Engineer: The site on this DUF2190 family protein from Bradyrhizobium elkanii is made of strands and loops rich in serine, threonine, glycine and proline. How does a nanobody grip a surface with such small, uncharged side chains?

The target sequence is: MRRREAGHLGFPSCSHSTSRASIAHPKITHMKNQTQKGDAVTVVAPAGGMVSGNGYLFGSMFGIAAETVAAGVSTTLWLVGCYTLPKNSAEAWTFGALIYWDPVTNGGQCTITPGTLKKIGVATAAASNPSPTGNVRLNGVFTS

The starting nanobody is: EVQLVESGGGLVQAGGSLRLSCVASGITIANYLMAWYRQPPGNERDWVATIRGRFTDYADSVKGRFTVSRDNAKNTLYLQMNSLEPEDTATYYCWDNRGDIWGQGTLVTVSS

The two are predicted to dock like this:
Amino acid sequence: MRRREAGHLGFPSCSHSTSRASIAHPKITHMKNQTQKGDAVTVVAPAGGMVSGNGYLFGSMFGIAAETVAAGVSTTLWLVGCYTLPKNSAEAWTFGALIYWDPVTNGGQCTITPGTLKKIGVATAAASNPSPTGNVRLNGVFTS
Amino acid sequence: EVQLVESGGGLVQAGGSLRLSCVASGITIANYLMAWYRQPPGNERDWVATIRGRFTDYADSVKGRFTVSRDNAKNTLYLQMNSLEPEDTATYYCWDNRGDIWGQGTLVTVSS
Repeated sequence: MRRREAGHLGFPSCSHSTSRASIAHPKITHMKNQTQKGDAVTVVAPAGGMVSGNGYLFGSMFGIAAETVAAGVSTTLWLVGCYTLPKNSAEAWTFGALIYWDPVTNGGQCTITPGTLKKIGVATAAASNPSPTGNVRLNGVFTS
Repeated sequence: EVQLVESGGGLVQAGGSLRLSCVASGITIANYLMAWYRQPPGNERDWVATIRGRFTDYADSVKGRFTVSRDNAKNTLYLQMNSLEPEDTATYYCWDNRGDIWGQGTLVTVSS
């Protein structure tokens, strides 16, 4: 079970979430093509490695590094969940705002300015201008 | 137990300099998102500076005067404050994103 984190920079935390009791096993006799749930995928760390808690793009896939690893190491990338991520400090966010990823500025940060950037999720709390981070629920799906 | 302990605050004349330290225990600071905040008397906490790996960012009011840095071997975050102004008077806090962890603060008073 994966633990979730809360942010406190004037923001309400993203929801801490979840376990479910196993229900009695429903008869699932036809689904044989699932390889995993897809909340996370395995990636190979790029040049420069990866740092736990940072956001990374792999093509059109955005996620959060589960662990700090050197380049070339296979590791877990979380594609869904609520995270506190670096943001364009000169923006105010409202709850529910669409969030995009700028992979260049300050080594990667969130913005509410779409441009040609990939949409990664929505704000789960307001954020003041200025402020360094924002709370984001990842959509788990890329748009090109 | 995870702790952040700030030090280096004090009374300084306008135009002067101070270096604040934040010693972390129970966690490593290398490459992780950390920040400095300040709370002026009677006001809310304001963001001052952020460091993440080699990347830094600053509030406009301190750009060019303040520098955030770290010493991974000492597990210590620093804030070098130059050209101090009376408006910089505040309690300064270090903060770690991973668990929303705050230090106890260190008071900086800038006299005119």

Analyst: All the structures and outcomes here come from computed models of the complex, not from measurement. Numbering runs sequentially along each chain and follows no antibody scheme.

At the start, the binder's CDR1 lies against target Val51, Ser52, Thr68 and Thr133. In CDR2, Arg52 and Phe55 meet the target loop from Asn106 to Gly108, and Asp57 hydrogen bonds to target Ser89. Asn97 in CDR3 rests on target Thr84, while framework Trp47 covers target Ser89 and Pro130 to Pro132.

Engineer: What happens with threonine 50 to isoleucine, in the binder's CDR2?

Analyst: Computed binding goes down sharply. Thr50 only grazes target Pro132, and with isoleucine the complex has no reliable predicted arrangement. The extra bulk or the missing hydroxyl may be responsible, but so light a contact does not explain the loss. The starting design remains the running best.

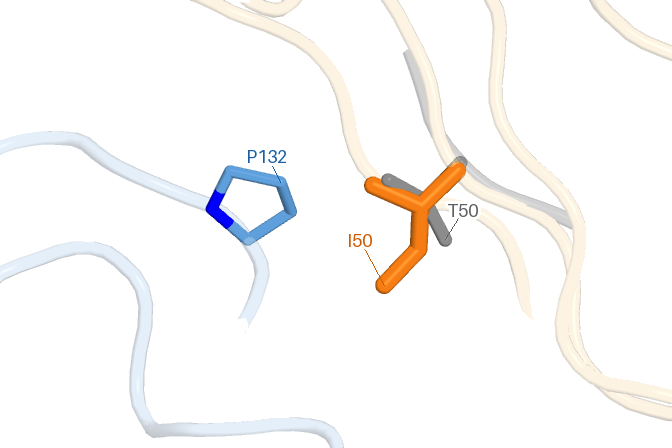
Threonine 50 to isoleucine beside target Pro132, with the old side chain in gray, the new one in orange and the target in blue. Dashes in these pictures mark polar contacts in a single prediction; the text goes by what most predictions agree on, which may be fewer bonds.

Engineer: And phenylalanine 55 to asparagine, in the same loop?

Analyst: That lowers computed binding, so it is not kept. The Phe55 ring lies against target Asn106 and Gly107, whereas the asparagine variant cannot be placed with confidence. Glycine leaves the backbone exposed, and a broad, flat ring probably covers it better than a small amide can.

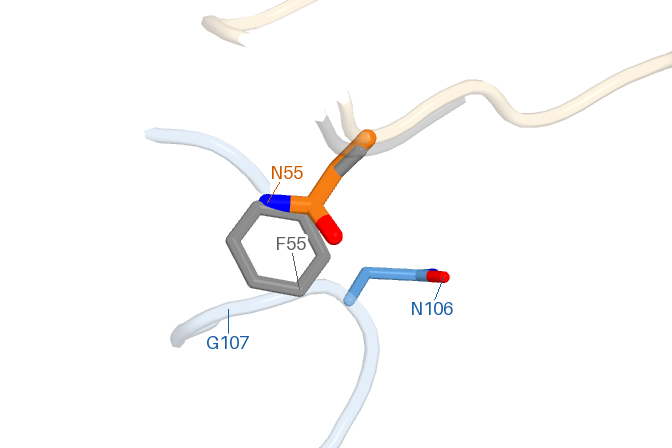
Phenylalanine 55 to asparagine, with target Asn106 and Gly107.

Engineer: What about alanine 59 to proline, further along CDR2?

Analyst: Computed binding goes up by a large margin, and this becomes the running best. Ala59 has no lasting contact with the target, but Pro59 sits against target Pro130, and the binder settles in a shifted position. Proline rings can bury nonpolar surface against each other, and proline also restricts its own backbone. Either effect could contribute, as could the shift.

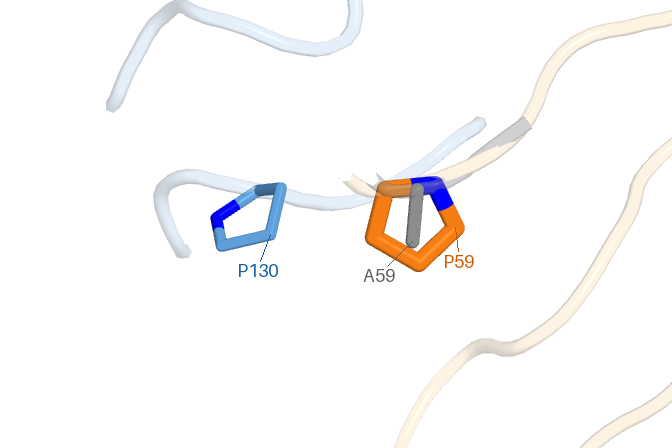
Alanine 59 to proline, with target Pro130.

Engineer: With Pro59 in place, the next step is leucine 33 to threonine in CDR1.

Analyst: There is a steep fall in computed binding, and Leu33 stays. In the running best it only brushes target Pro86 and Thr133, yet the threonine variant has no dependable fit. Perhaps a shorter, more polar side chain fills that space poorly or gives less support to the binder's neighbouring loops.

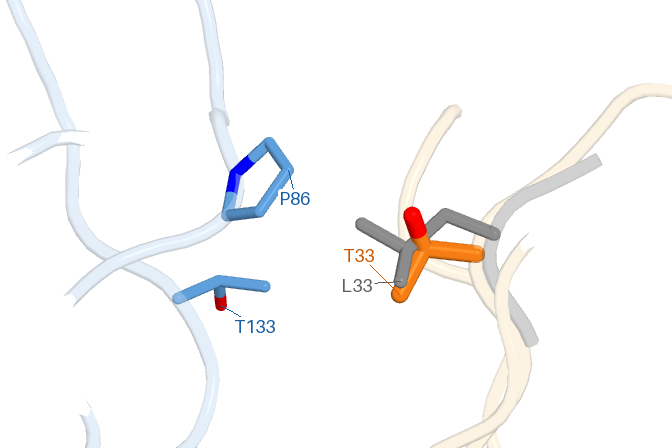
Leucine 33 to threonine, with target Pro86 and Thr133.

Engineer: Suppose arginine 52 to tryptophan and threonine 56 to aspartate in CDR2 come with glycine 99 to asparagine and aspartate 100 to isoleucine in CDR3.

Analyst: Computed binding goes far down, and none of them is kept. Arg52 lies against target Pro86 and hydrogen bonds to the backbone of Asn106, Gly107 and Gly108, while Trp52 reaches only Asn106. Asp56 loses threonine's faint contact with that same target residue. Position 99 stays out of steady contact, and position 100 trades a light touch on target Arg2 to Arg4 for one on Thr84.

The binder also shifts, bringing Leu33 onto target Pro86 and Thr133, and Tyr37 onto target Pro132. The lost backbone bonds are a plausible cost, but this step cannot separate the substitutions.

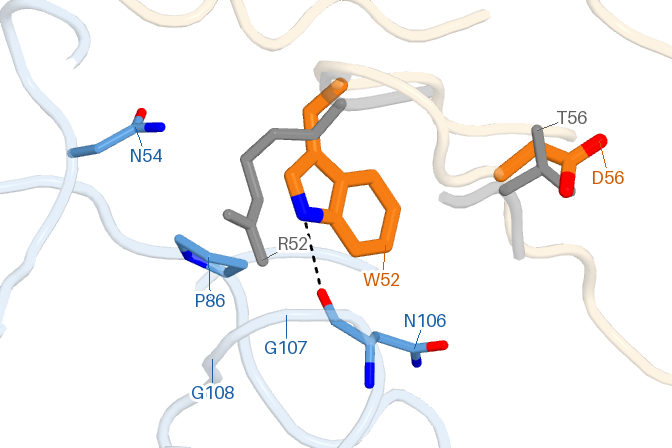
Arginine 52 to tryptophan and threonine 56 to aspartate, with target Asn54, Pro86 and Asn106 to Gly108.

Engineer: Back in CDR1, how does leucine 33 to lysine fare?

Analyst: It brings computed binding down heavily, leaving the running best unchanged. Leucine's light contact with target Pro86 and Thr133 gives way to a complex too uncertain to interpret. Lysine is long, so length alone seems insufficient. Taken with threonine, it suggests a preference for nonpolar character beside the target's proline.

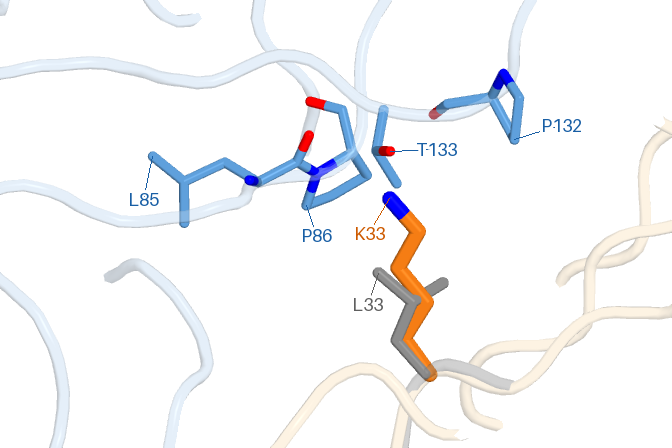
Leucine 33 to lysine, overlaid on the earlier design's pose, with target Leu85, Pro86, Pro132 and Thr133.

Engineer: And asparagine 31 to leucine, also in CDR1?

Analyst: Computed binding goes up, and Leu31 joins the running best. Both side chains lie against target Val51, but leucine offers hydrocarbon in place of a polar amide, which probably suits valine better. The binder's Leu33 also closes in on target Pro86 and Thr133, so some of the benefit may be indirect.

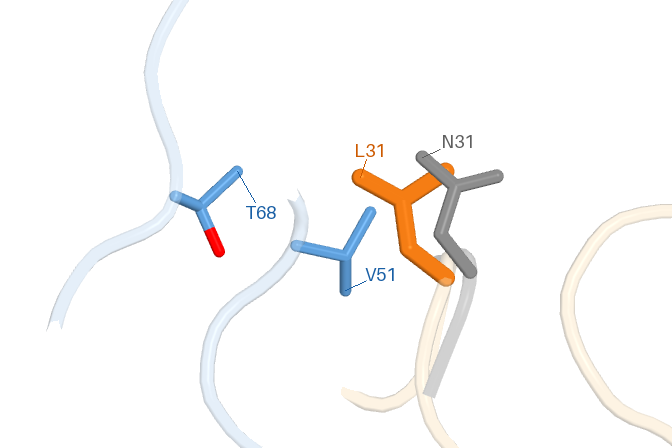
Asparagine 31 to leucine, with target Val51 and Thr68.

Engineer: What does glycine 99 to arginine do in CDR3?

Analyst: It raises computed binding and is carried forward. Neither residue makes a stable contact with the target, so the contacts do not explain the gain. Replacing glycine might limit the loop's flexibility, but that is conjecture.

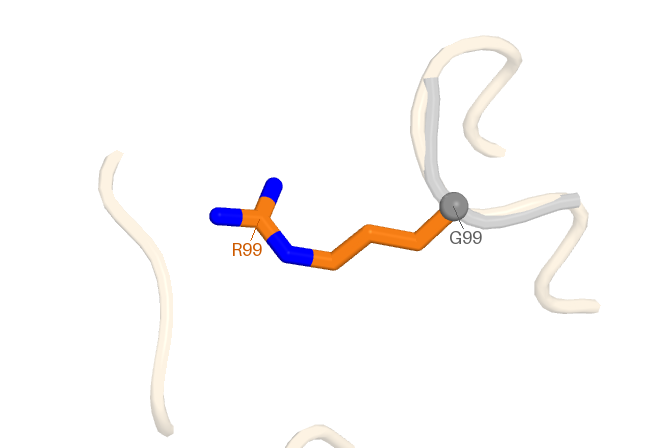
Glycine 99 to arginine, with no target residue near enough to be drawn.

Engineer: Now take tyrosine 32 to serine and leucine 33 to methionine in CDR1, together with asparagine 97 to phenylalanine and arginine 98 to asparagine in CDR3.

Analyst: Together they send computed binding up, and all four enter the running best. Asn97 touches target Thr84 and hydrogen bonds to its backbone. Phe97 gives up that bond but spreads across target Thr84, Leu85, Pro86 and Thr133. Where Arg98 only skims target Ser52, Asn98 hydrogen bonds to its backbone and to target Asn54.

There are losses too. Ser32 lacks tyrosine's contact with target Val51 and its hydrogen bond to Thr68. Met33 keeps target Pro86 but not Thr133, and the binder's Arg52 loses its bond to the backbone of target Asn106. The new CDR3 contacts may outweigh all this, though no single substitution can be credited from this step.

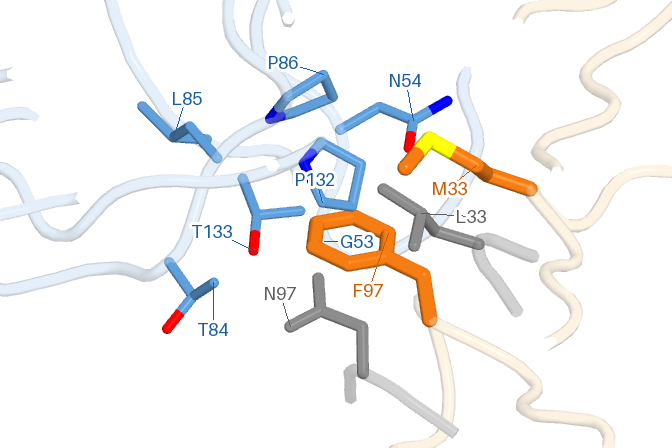
Asparagine 97 to phenylalanine and leucine 33 to methionine, with target residues including Thr84, Leu85, Pro86 and Thr133.

Engineer: What about changing all three CDRs, with leucine 31 to proline, arginine 52 to lysine, phenylalanine 97 to alanine and asparagine 98 to serine?

Analyst: Computed binding drops a long way, and the set is discarded. Pro31 still meets target Val51. Lys52 keeps the backbone bonds to target Gly107 and Gly108 and adds contact with Pro86, while the binder's Met33 gains target Thr133. However, Ala97 loses the whole patch that phenylalanine covers, and Ser98 merely brushes target Ser52, without asparagine's hydrogen bonds. That points toward CDR3, although the other substitutions may share the blame.

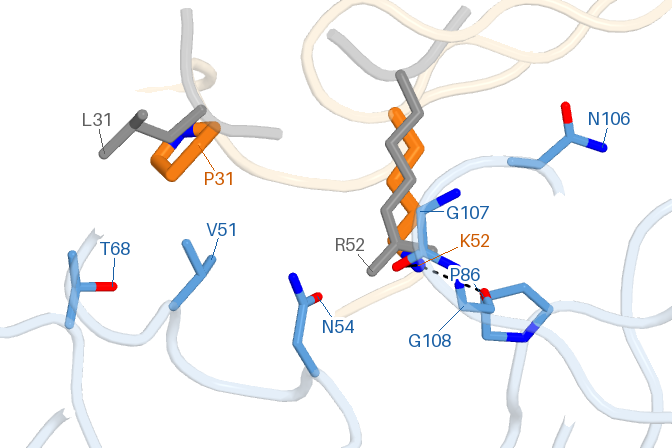
Arginine 52 to lysine and leucine 31 to proline, with target residues including Val51, Pro86, Gly107 and Gly108.

Engineer: And leucine 31 to isoleucine alone?

Analyst: Computed binding holds about level, so Leu31 stays. Isoleucine rests on target Val51 just as leucine does. This contact appears to accept either branching pattern in a nonpolar side chain of that size.

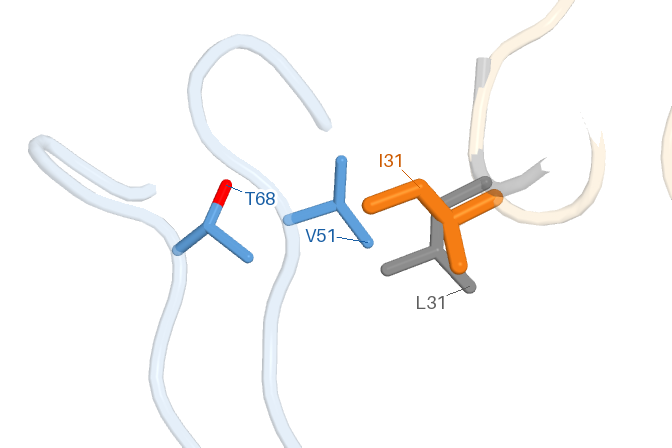
Leucine 31 to isoleucine, with target Val51 and Thr68.

Engineer: What happens with asparagine 98 to arginine, which restores the starting residue?

Analyst: Computed binding goes down, and Asn98 is retained. Arginine lies against target Ser52 and keeps the bond to its backbone, but loses the one to target Asn54. Elsewhere, the binder's Leu31 leaves target Val51, while Arg52 regains target Pro86 and the Asn106 backbone. This reversal shows that Asn98 itself helps in the predictions, possibly because its short amide fits between target Ser52 and Asn54.

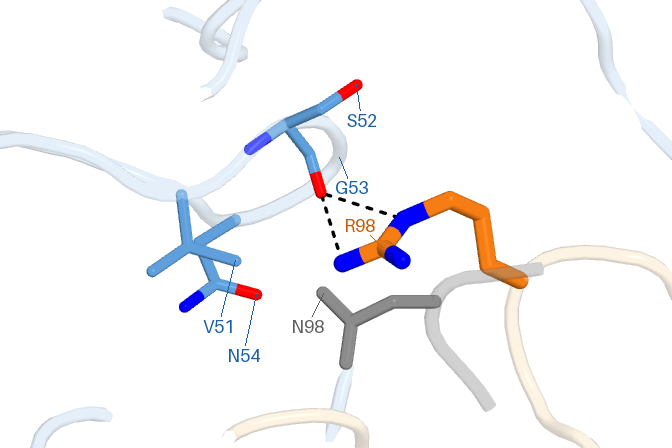
Asparagine 98 to arginine, with target Val51, Ser52, Gly53 and Asn54.

Engineer: The next step combines arginine 52 to asparagine, phenylalanine 55 to tryptophan and proline 59 to phenylalanine in CDR2 with phenylalanine 97 to isoleucine in CDR3.

Analyst: The result is a large decline in computed binding, so the running best stands. Asn52 loses the backbone bonds to target Gly107 and Gly108 and scarcely reaches Asn106. Ile97 keeps only target Thr133 from phenylalanine's patch. Trp55 still covers target Asn106 and Gly107, and Phe59 still meets target Pro130. Reduced reach at positions 52 and 97 is a likely cause, but neither is isolated here.

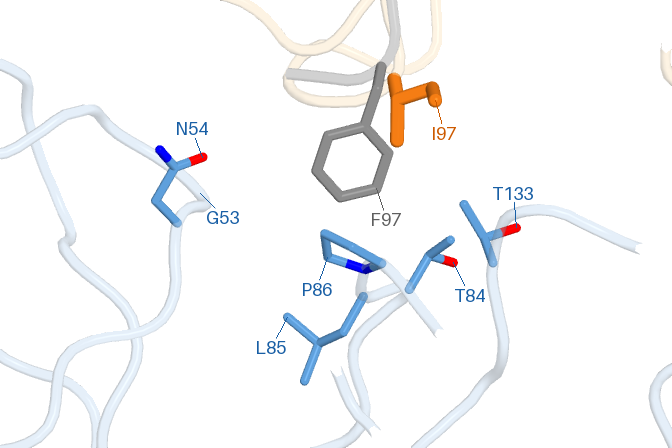
Phenylalanine 97 to isoleucine, with target residues including Thr84, Leu85, Pro86 and Thr133.

Engineer: How about phenylalanine 55 to tyrosine?

Analyst: That leaves computed binding essentially unchanged, and Phe55 stays. Tyrosine covers the same target residues, Asn106 and Gly107, although the binder's Arg52 loses its bond to the Gly107 backbone. Set beside the asparagine result, this suggests that the aromatic ring matters and the hydroxyl brings no net benefit.

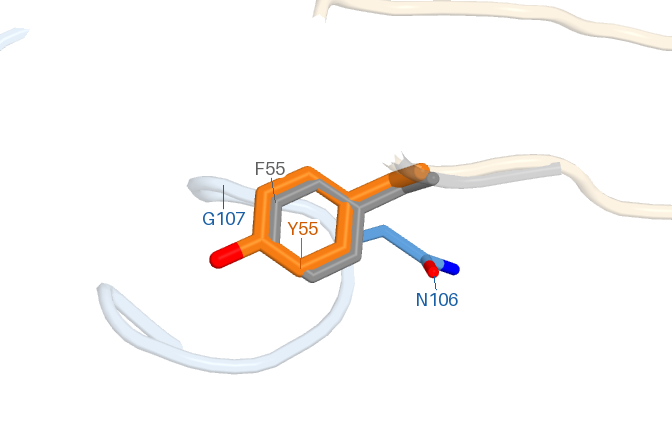
Phenylalanine 55 to tyrosine, with target Asn106 and Gly107.

Engineer: And arginine 52 to leucine by itself?

Analyst: Computed binding falls, so Arg52 is kept. Its hydrogen bonds to the backbone of target Gly107 and Gly108 give way to a glancing contact with Asn106. Exposed backbone carbonyls accept hydrogen bonds, and leucine's side chain has none to donate, which probably accounts for the loss.

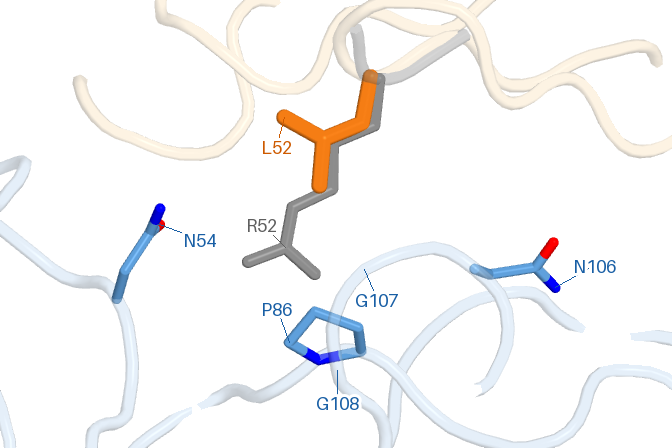
Arginine 52 to leucine, with target Asn54, Pro86 and Asn106 to Gly108.

Engineer: What does asparagine 98 to proline do?

Analyst: It takes computed binding down and is not adopted. Pro98 only grazes target Ser52 and Gly53, without the hydrogen bonds to Ser52 and Asn54. The binder's Phe97 also slips off target Leu85 and Thr133, though Arg52 gains target Pro86. Proline cannot donate a hydrogen bond, and its constrained backbone may displace its neighbour.

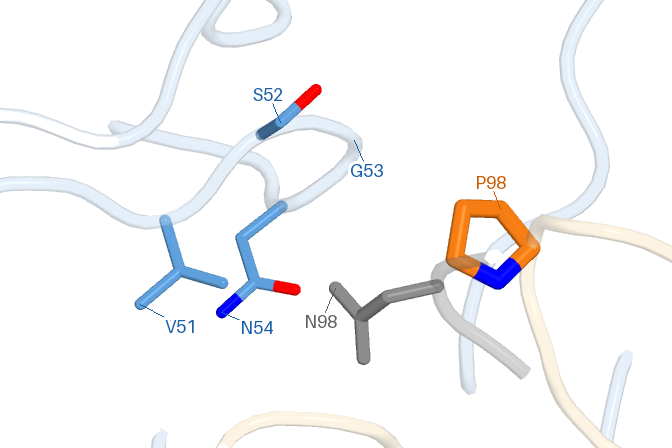
Asparagine 98 to proline, with target Val51, Ser52, Gly53 and Asn54.

Engineer: Which design comes out best overall?

Analyst: It is this one: EVQLVESGGGLVQAGGSLRLSCVASGITIALSMMAWYRQPPGNERDWVATIRGRFTDYPDSVKGRFTVSRDNAKNTLYLQMNSLEPEDTATYYCWDFNRDIWGQGTLVTVSS

It differs from the start by Leu31, Ser32, Met33, Pro59, Phe97, Asn98 and Arg99. Its computed binding is far higher, and its interface is predicted with confidence.

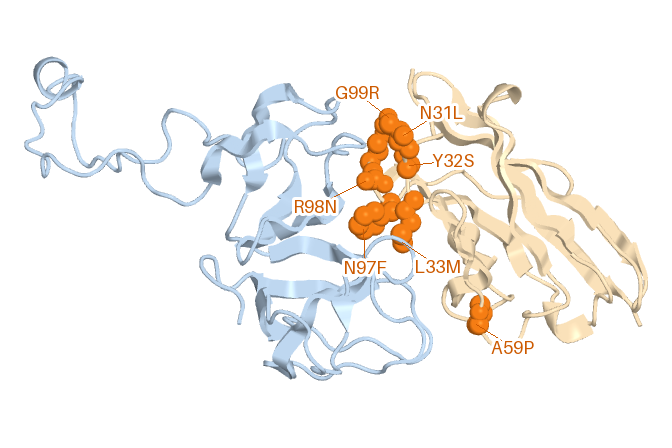
The whole final complex, with the target in pale blue, the binder in pale orange and the side chains that differ from the start as orange spheres.

Engineer: So what does this target want from a binder?

Analyst: The predictions favor nonpolar side chains on its small hydrophobic patches. That means Pro59 against target Pro130, leucine or isoleucine at 31 against target Val51, and leucine or methionine at 33 beside target Pro86. Phe97 spans target Thr84 to Pro86 and Thr133, though its support comes only from combined substitutions. The binder's unchanged Tyr37, Trp47 and Trp95 complete the cover over target Pro130 to Thr133.

They also favor well-placed hydrogen bonds: a long donor such as Arg52 for the backbone of target Gly107 and Gly108, and the compact Asn98 for target Ser52 and Asn54. Asp57 keeps its bond to target Ser89, and phenylalanine or tyrosine at 55 covers target Asn106 and Gly107. Arg99 is favored without an evident contact.

On the binder, they argue against isoleucine at 50, threonine or lysine at 33, leucine at 52, asparagine at 55, and arginine or proline at 98. Less certainly, they also discourage a smaller side chain at 97.